# Mutating a minibinder against a polymerase beta domain

The starting design was a 75-residue minibinder directed at the polymerase beta domain region of a protein from the Microgenomates group.

Target sequence: MRAVDKEEIKKRITENKDKLREFGVTKIGVFGSYVRNEQKKDSDIDLLVNFEEGKKTYRNFYNLAAFAEEVLGAEVDLLTPQSVSPYILPHIEKDIDYVQITN

Starting binder sequence: NNLLRKIIPKILKRFLRFLPYPPGSKPAKELAEKILRKYGFNAEKILEELRRIAKIRGEEGEEAFEEFVEFLKDQ

Here is the predicted structure of the unmutated complex.
Amino acid sequence: MRAVDKEEIKKRITENKDKLREFGVTKIGVFGSYVRNEQKKDSDIDLLVNFEEGKKTYRNFYNLAAFAEEVLGAEVDLLTPQSVSPYILPHIEKDIDYVQITN
Amino acid sequence: NNLLRKIIPKILKRFLRFLPYPPGSKPAKELAEKILRKYGFNAEKILEELRRIAKIRGEEGEEAFEEFVEFLKDQ
Repeated sequence: MRAVDKEEIKKRITENKDKLREFGVTKIGVFGSYVRNEQKKDSDIDLLVNFEEGKKTYRNFYNLAAFAEEVLGAEVDLLTPQSVSPYILPHIEKDIDYVQITN
Repeated sequence: NNLLRKIIPKILKRFLRFLPYPPGSKPAKELAEKILRKYGFNAEKILEELRRIAKIRGEEGEEAFEEFVEFLKDQ
């Protein structure tokens, strides 16, 4: 039920690409403790999401986060590039593991 | 009431995470908890504070707040 590592997270994301496309997601990446293999049993899953133009709405963001929690069996901390410090974003980008949803 | 105390911080945290940078010095979860400790469930005061926070992030923040309000009306 709960995804236990990065590879399971990526697999479940890939299995649900059609639903993610409905929310306007273009790509979504795993970062934080799961990408570093430092996660604990109760760790939040850190995800960075890119939306297509016109689809970055609070409704899509909220519903995506809720859907991801259902699919992954864990609490999700969902971020967009626009909400991340320009000082921190490059560090996230170095280690992030993306699943491409659309081109 | 106990269910509400779990759900409302999540709603606030997700809005604070949705806002464009800069989010301030506090993690979104801690900021959401501080807002709830200060204002309880006073919707008017919570929304006033969220609008103030969003305004600091400029036009994009203001737009995000409007979307949040519309989202809440549909709930």

The binder's first and fourth helices met a target helix bearing Y58, F61 and Y62. Binder F15, F18, F68 and F71 gathered around target Y58, while binder Y21 rested on a nearby target loop. Salt bridges joined binder K10 and R14 to target E69, binder R17 to target D77, binder E60 to target K56, and binder D74 to target R59.

All structures and outcomes here were computed, with none measured by experiment. Each design added binder mutations to the running best, initially the starting design, and was compared with it.

## F to V at position 18, F to R at position 68

The calculation strongly disfavored this design, which had no reliable pose. Binder F18 had lain against target K56, T57, Y58 and F61, and binder F68 against Y58. Shrinking one side chain and charging the other plausibly disrupted this aromatic cluster.

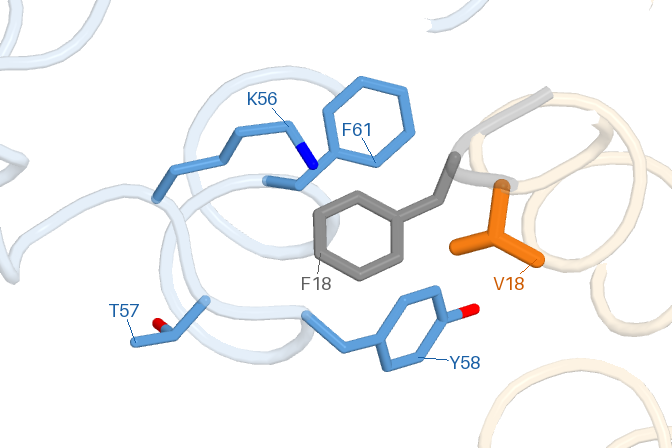
F to V at position 18, overlaid on the earlier pose near target Y58 and F61, with the old side chain gray, the new orange and target residues blue. In every panel, a dashed line is a polar contact in that particular model; the text goes by what most predictions agree on, which may be fewer bonds.

## E to Q at position 67, F to I at position 68

This pair made little difference in silico and was not kept. In the fourth helix, Q67 retained the hydrogen bond to the target Y58 backbone and added one to that of R59, while I68 still touched Y58. Binder D74 lost its salt bridge to target R59, perhaps offsetting the gains.

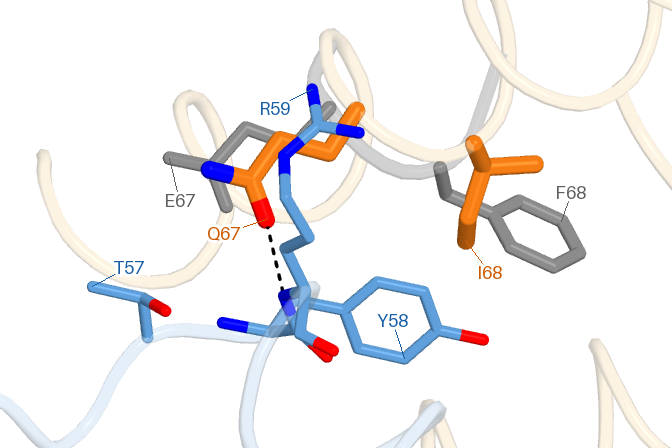
E to Q at position 67 and F to I at position 68 near target T57, Y58 and R59, with the old binder overlaid on the new pose.

## F to W at position 15, Q to I at position 75

The design underperformed badly in silico. Binder W15 met target Y58 as F15 had, and the terminal residue lost only a glancing touch on target R59. These contacts did not explain so large a drop.

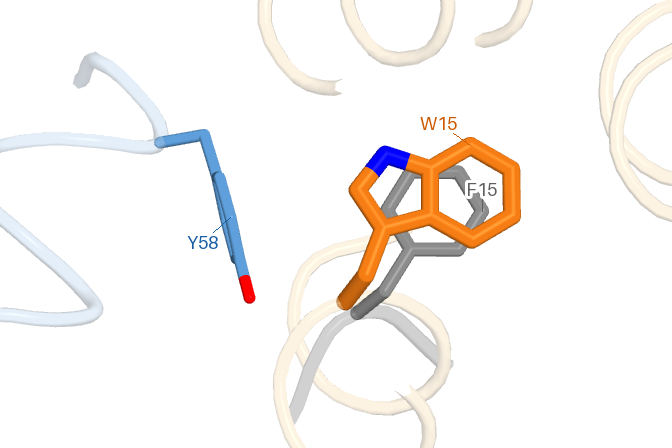
F to W at position 15, beside target Y58.

## K to H at position 10, L to P at position 19

These mutations were heavily disfavored, and no dependable pose emerged. Binder K10 had formed a salt bridge with target E69, which a shorter, mostly neutral histidine would struggle to replace. Binder L19 had only grazed target S83, but proline may have distorted its loop.

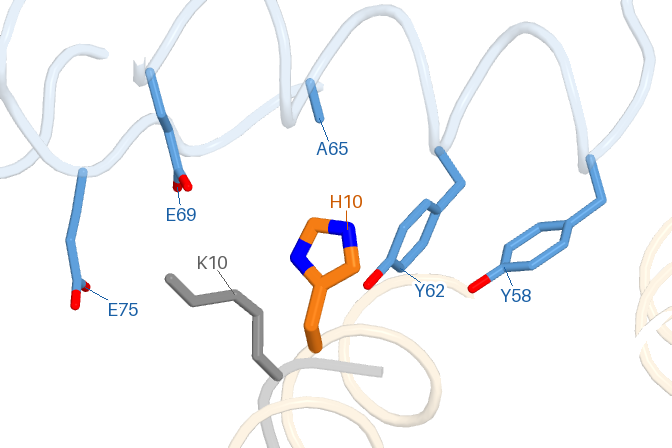
K to H at position 10, overlaid on the earlier pose near target Y62, E69 and E75.

## F to D at position 18, P to V at position 20

The calculation came out firmly against this design and could not place it with confidence. Aspartate put a charge where binder F18 had met the target Y58 and F61 rings, a likely mismatch. Binder P20 had merely brushed target Q82 and S83.

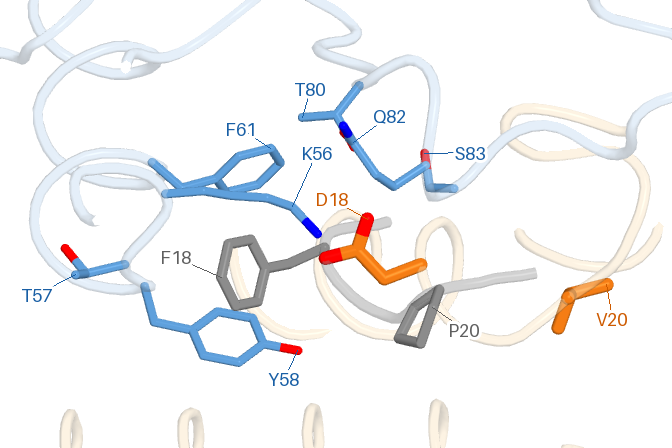
F to D at position 18 and P to V at position 20, near target Y58, F61, Q82 and S83.

## I to V at position 11, R to A at position 17

This design outperformed the start in silico and became the running best. Binder V11 preserved the contacts with target Y58 and Y62. Binder A17 kept the backbone hydrogen bond to target S83 but gave up arginine's packing on F61 and L79 and its salt bridge to D77. Binder K13 took over that bridge, which may have made the long arginine dispensable.

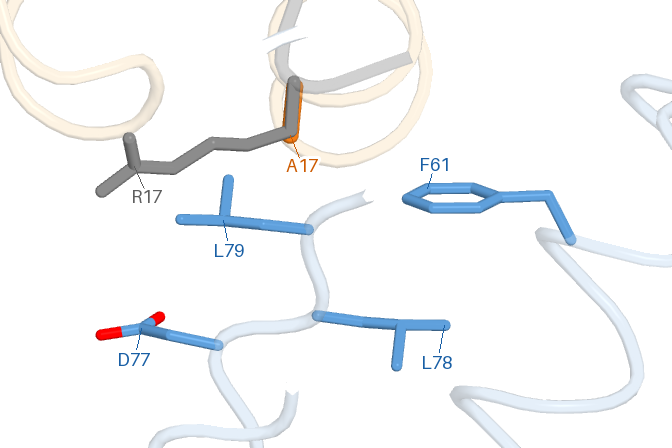
R to A at position 17, near target F61, D77 and L79.

## R to K at position 14, F to K at position 18

The pair fell far below the running best in silico, with no trustworthy pose. Binder R14 had lain along target Y62 and A65 and paired with E69. Lysine conserved that charge, whereas at position 18 it brought charge to an aromatic patch, arguably the harsher change.

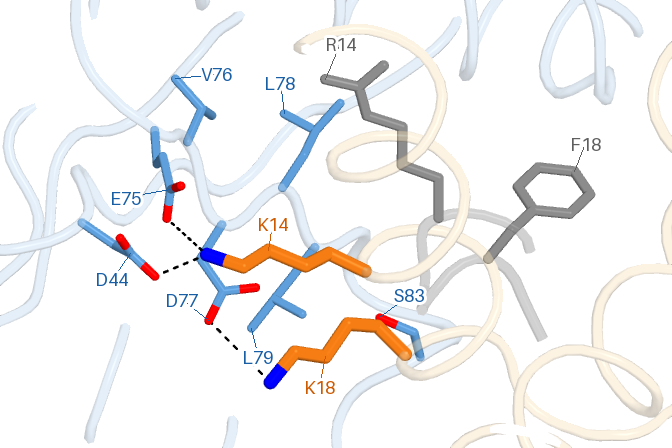
R to K at position 14 and F to K at position 18, with target D44, E75, D77 and L79.

## E to D at position 60, E to I at position 67

The calculation disfavored these mutations by a wide margin. The shorter binder D60 lost the salt bridge to target K56. Binder I67 touched target Y58, but its nonpolar side chain could not accept a hydrogen bond from that residue's backbone. Either loss could have mattered.

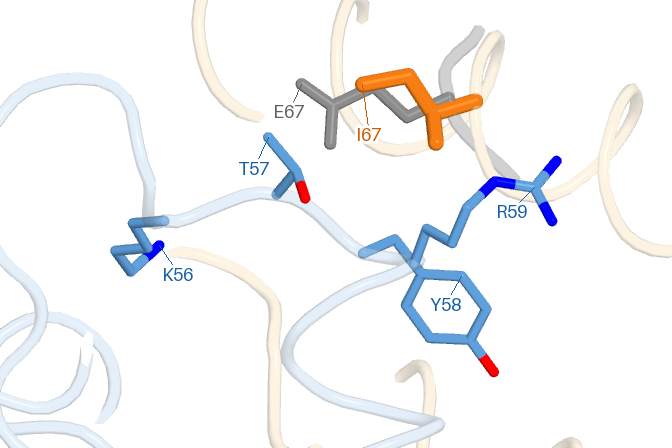
E to I at position 67, near target T57, Y58 and R59.

## I to F at position 7, F to L at position 68

Favored by the calculation, this design became the running best. Binder position 7, previously without steady contact, now grazed target Y62, and L68 took over the packing against target Y58, suggesting that a ring was unnecessary there. New salt bridges linked binder K10 to target E75 and binder K29 to target D44. Neither mutation could be credited alone.

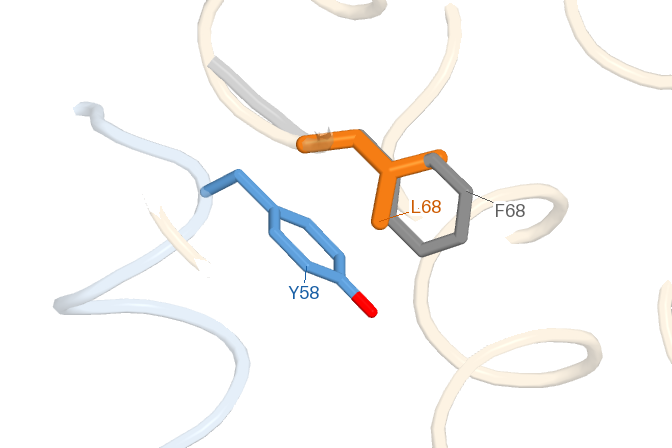
F to L at position 68, beside target Y58.

## K to R at position 10, E to Q at position 67

The computed outcome was essentially unchanged, and the running best stayed. Binder R10 only skimmed target Y62, losing lysine's salt bridges to E69 and E75, so those seemed dispensable here. Binder Q67 reproduced glutamate's contacts with target T57 and the Y58 backbone.

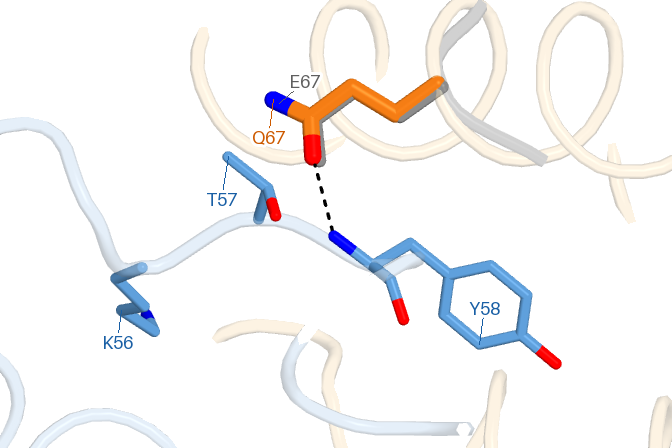
E to Q at position 67, near target K56, T57 and Y58.

## V to I at position 11, R to L at position 14

This design underperformed in silico. The restored binder I11 made the same contacts as valine. Binder L14 lay against target F61, Y62 and A65 but lost A66 and the E69 salt bridge, suggesting that nonpolar packing only partly replaced arginine. Binder K10 also lost its bridge to target E75.

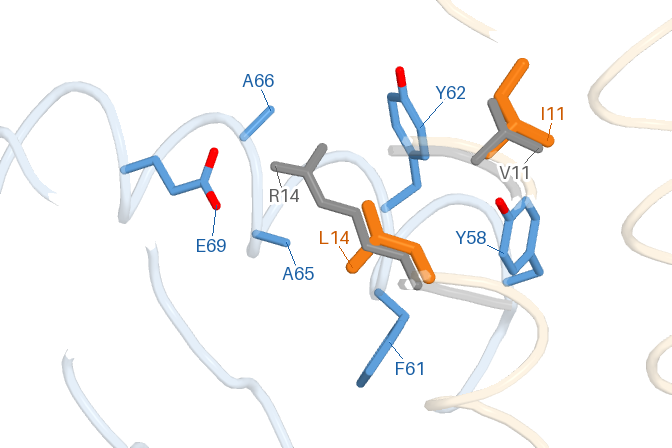
V to I at position 11 and R to L at position 14, near target Y58, Y62 and E69.

## E to Q at position 67, E to Q at position 70

The calculation was indifferent to this pair, which was dropped. Binder Q67 held the hydrogen bond to the target Y58 backbone, and position 70 still scarcely reached target R59. Neither negative charge appeared essential.

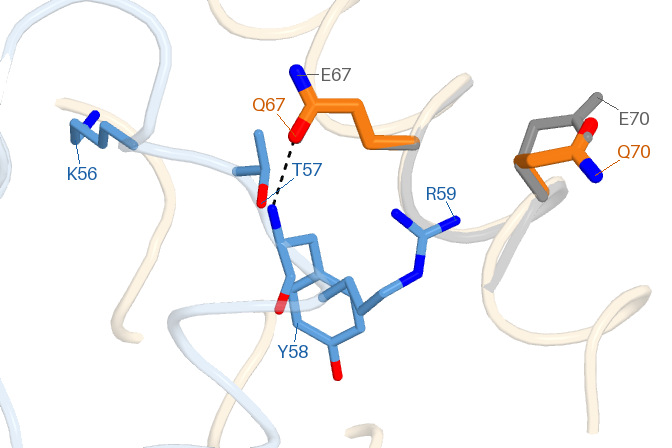
E to Q at positions 67 and 70, near target T57, Y58 and R59.

## F to M at position 18, F to R at position 71

In silico, this design underperformed severely and lacked a credible pose. Both binder rings had flanked target Y58, with F71 also meeting R59 and Y62. Flexible methionine may have filled the space poorly, and arginine could have been repelled by target R59.

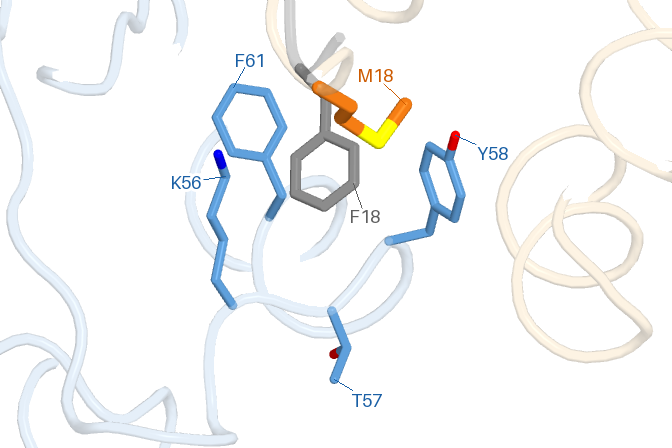
F to M at position 18, near target K56, T57, Y58 and F61.

## R to Q at position 14, E to D at position 67

The calculation disfavored this combination. Binder Q14 lay against target Y58, F61 and Y62 but lost A65, A66 and the E69 salt bridge, and binder K10 parted from target E75. Binder D67 kept the hydrogen bond to the target Y58 backbone, making position 14 the likelier cause.

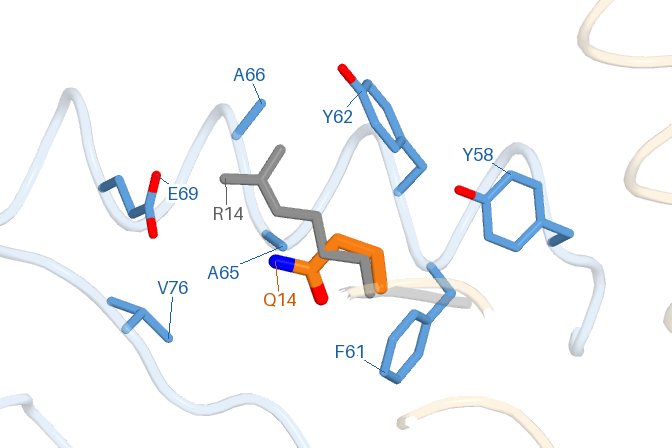
R to Q at position 14, near target F61, Y62 and E69.

## Y to T at position 21, K to H at position 29

The design performed on a par with the running best in silico and was not adopted. Binder T21 kept the backbone hydrogen bond with target Q82 and added a bond to the S83 backbone, but lost the ring's packing on V84, S85 and P86. Binder P23 moved against target P86, possibly compensating. Binder H29 lost the salt bridge to target D44.

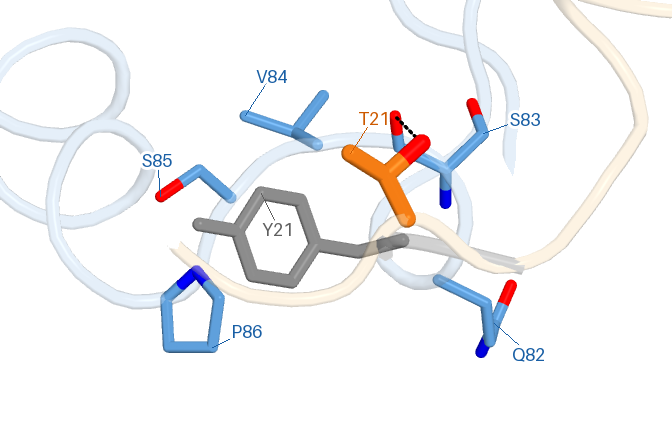
Y to T at position 21, beside the target stretch from Q82 to P86.

## P to D at position 22, E to Q at position 67

This pair outperformed the running best in silico and replaced it. Binder loop position 22 had no steady target contact before or after, and Q67 matched glutamate's contacts with target T57 and Y58. Earlier designs with Q67 had been neutral, hinting at an indirect loop effect, but the contacts offered no explanation.

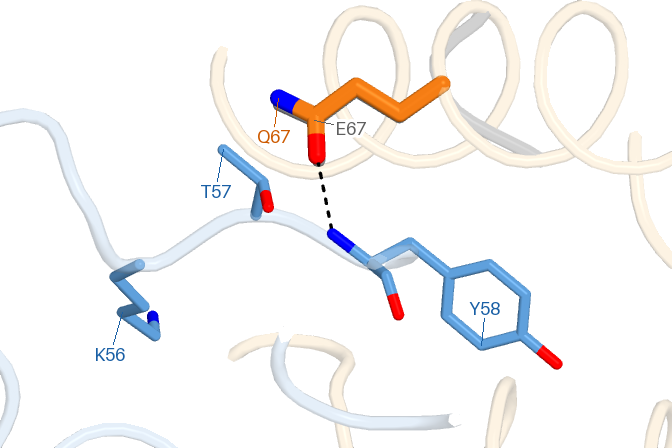
E to Q at position 67, near target K56, T57 and Y58.

## F to L at position 15, Q to I at position 67

These mutations were sharply disfavored by the calculation. Binder L15 still met target Y58, adding a backbone hydrogen bond. Binder I67 touched target Y58 and R59 but again lost the hydrogen bond to the Y58 backbone, a plausible cause. Elsewhere, binder K10 and D74 lost bridges to target E75 and R59, although binder E70 gained one to R59.

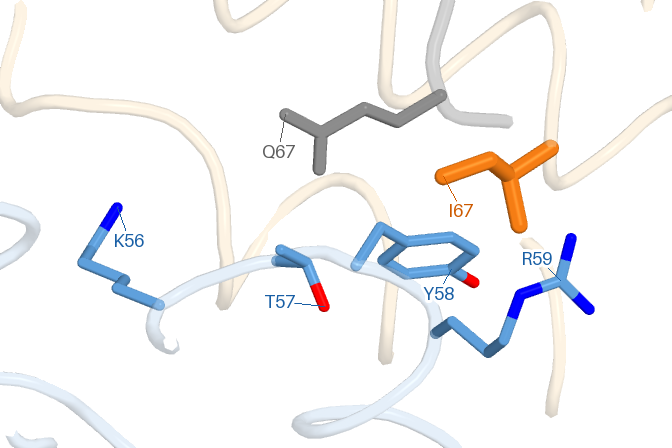
Q to I at position 67, near target T57, Y58 and R59.

## F to L at position 18, F to L at position 71

The design underperformed in silico, though it kept a pose. Binder L18 retained target K56, Y58 and F61 but lost T57, while L71 kept the contacts with Y58, R59 and Y62. Leucine probably preserved the nonpolar character but covered less surface.

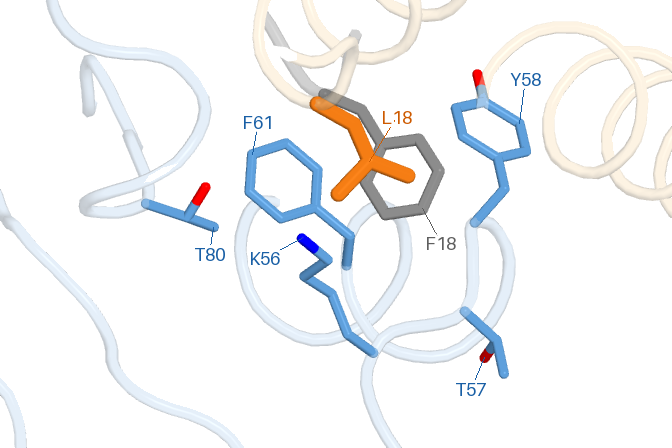
F to L at position 18, near target K56, T57, Y58 and F61.

## The final design and what the predictions favor

The best design overall carried I to F at position 7, I to V at position 11, R to A at position 17, P to D at position 22, E to Q at position 67 and F to L at position 68. It far outperformed the start in silico, with a confidently predicted interface.

Final binder sequence: NNLLRKFIPKVLKRFLAFLPYDPGSKPAKELAEKILRKYGFNAEKILEELRRIAKIRGEEGEEAFEQLVEFLKDQ

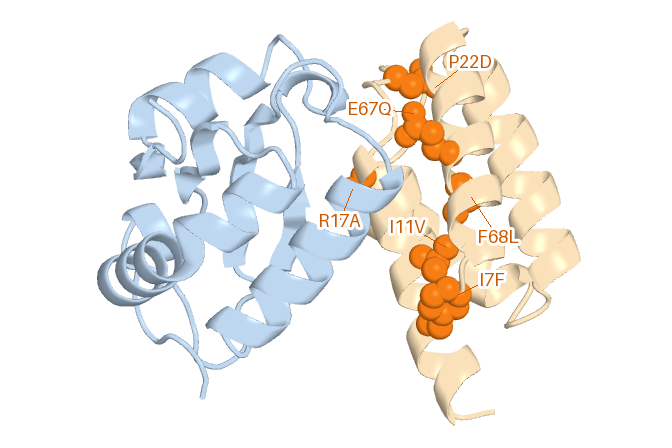
The whole final complex, with the target pale blue, the binder pale orange and side chains that differ from the start as orange spheres.

The predictions favor a nonpolar cluster around target Y58, F61 and Y62, built from binder V11, F15, F18, L68 and F71. Every design replacing F15, F18 or F71 fared worse, although paired mutations leave individual blame uncertain. Position 68 accommodated leucine or isoleucine.

Around that cluster, the predictions favor arginine at binder position 14 to reach target E69, and a hydrogen-bond acceptor such as glutamine or glutamate at position 67 for the target Y58 backbone. Alanine sufficed at position 17, with binder K13 meeting target D77, and position 21 tolerated threonine. The changes to avoid, on these predictions, are charges within the cluster, smaller side chains at position 18 and isoleucine at position 67.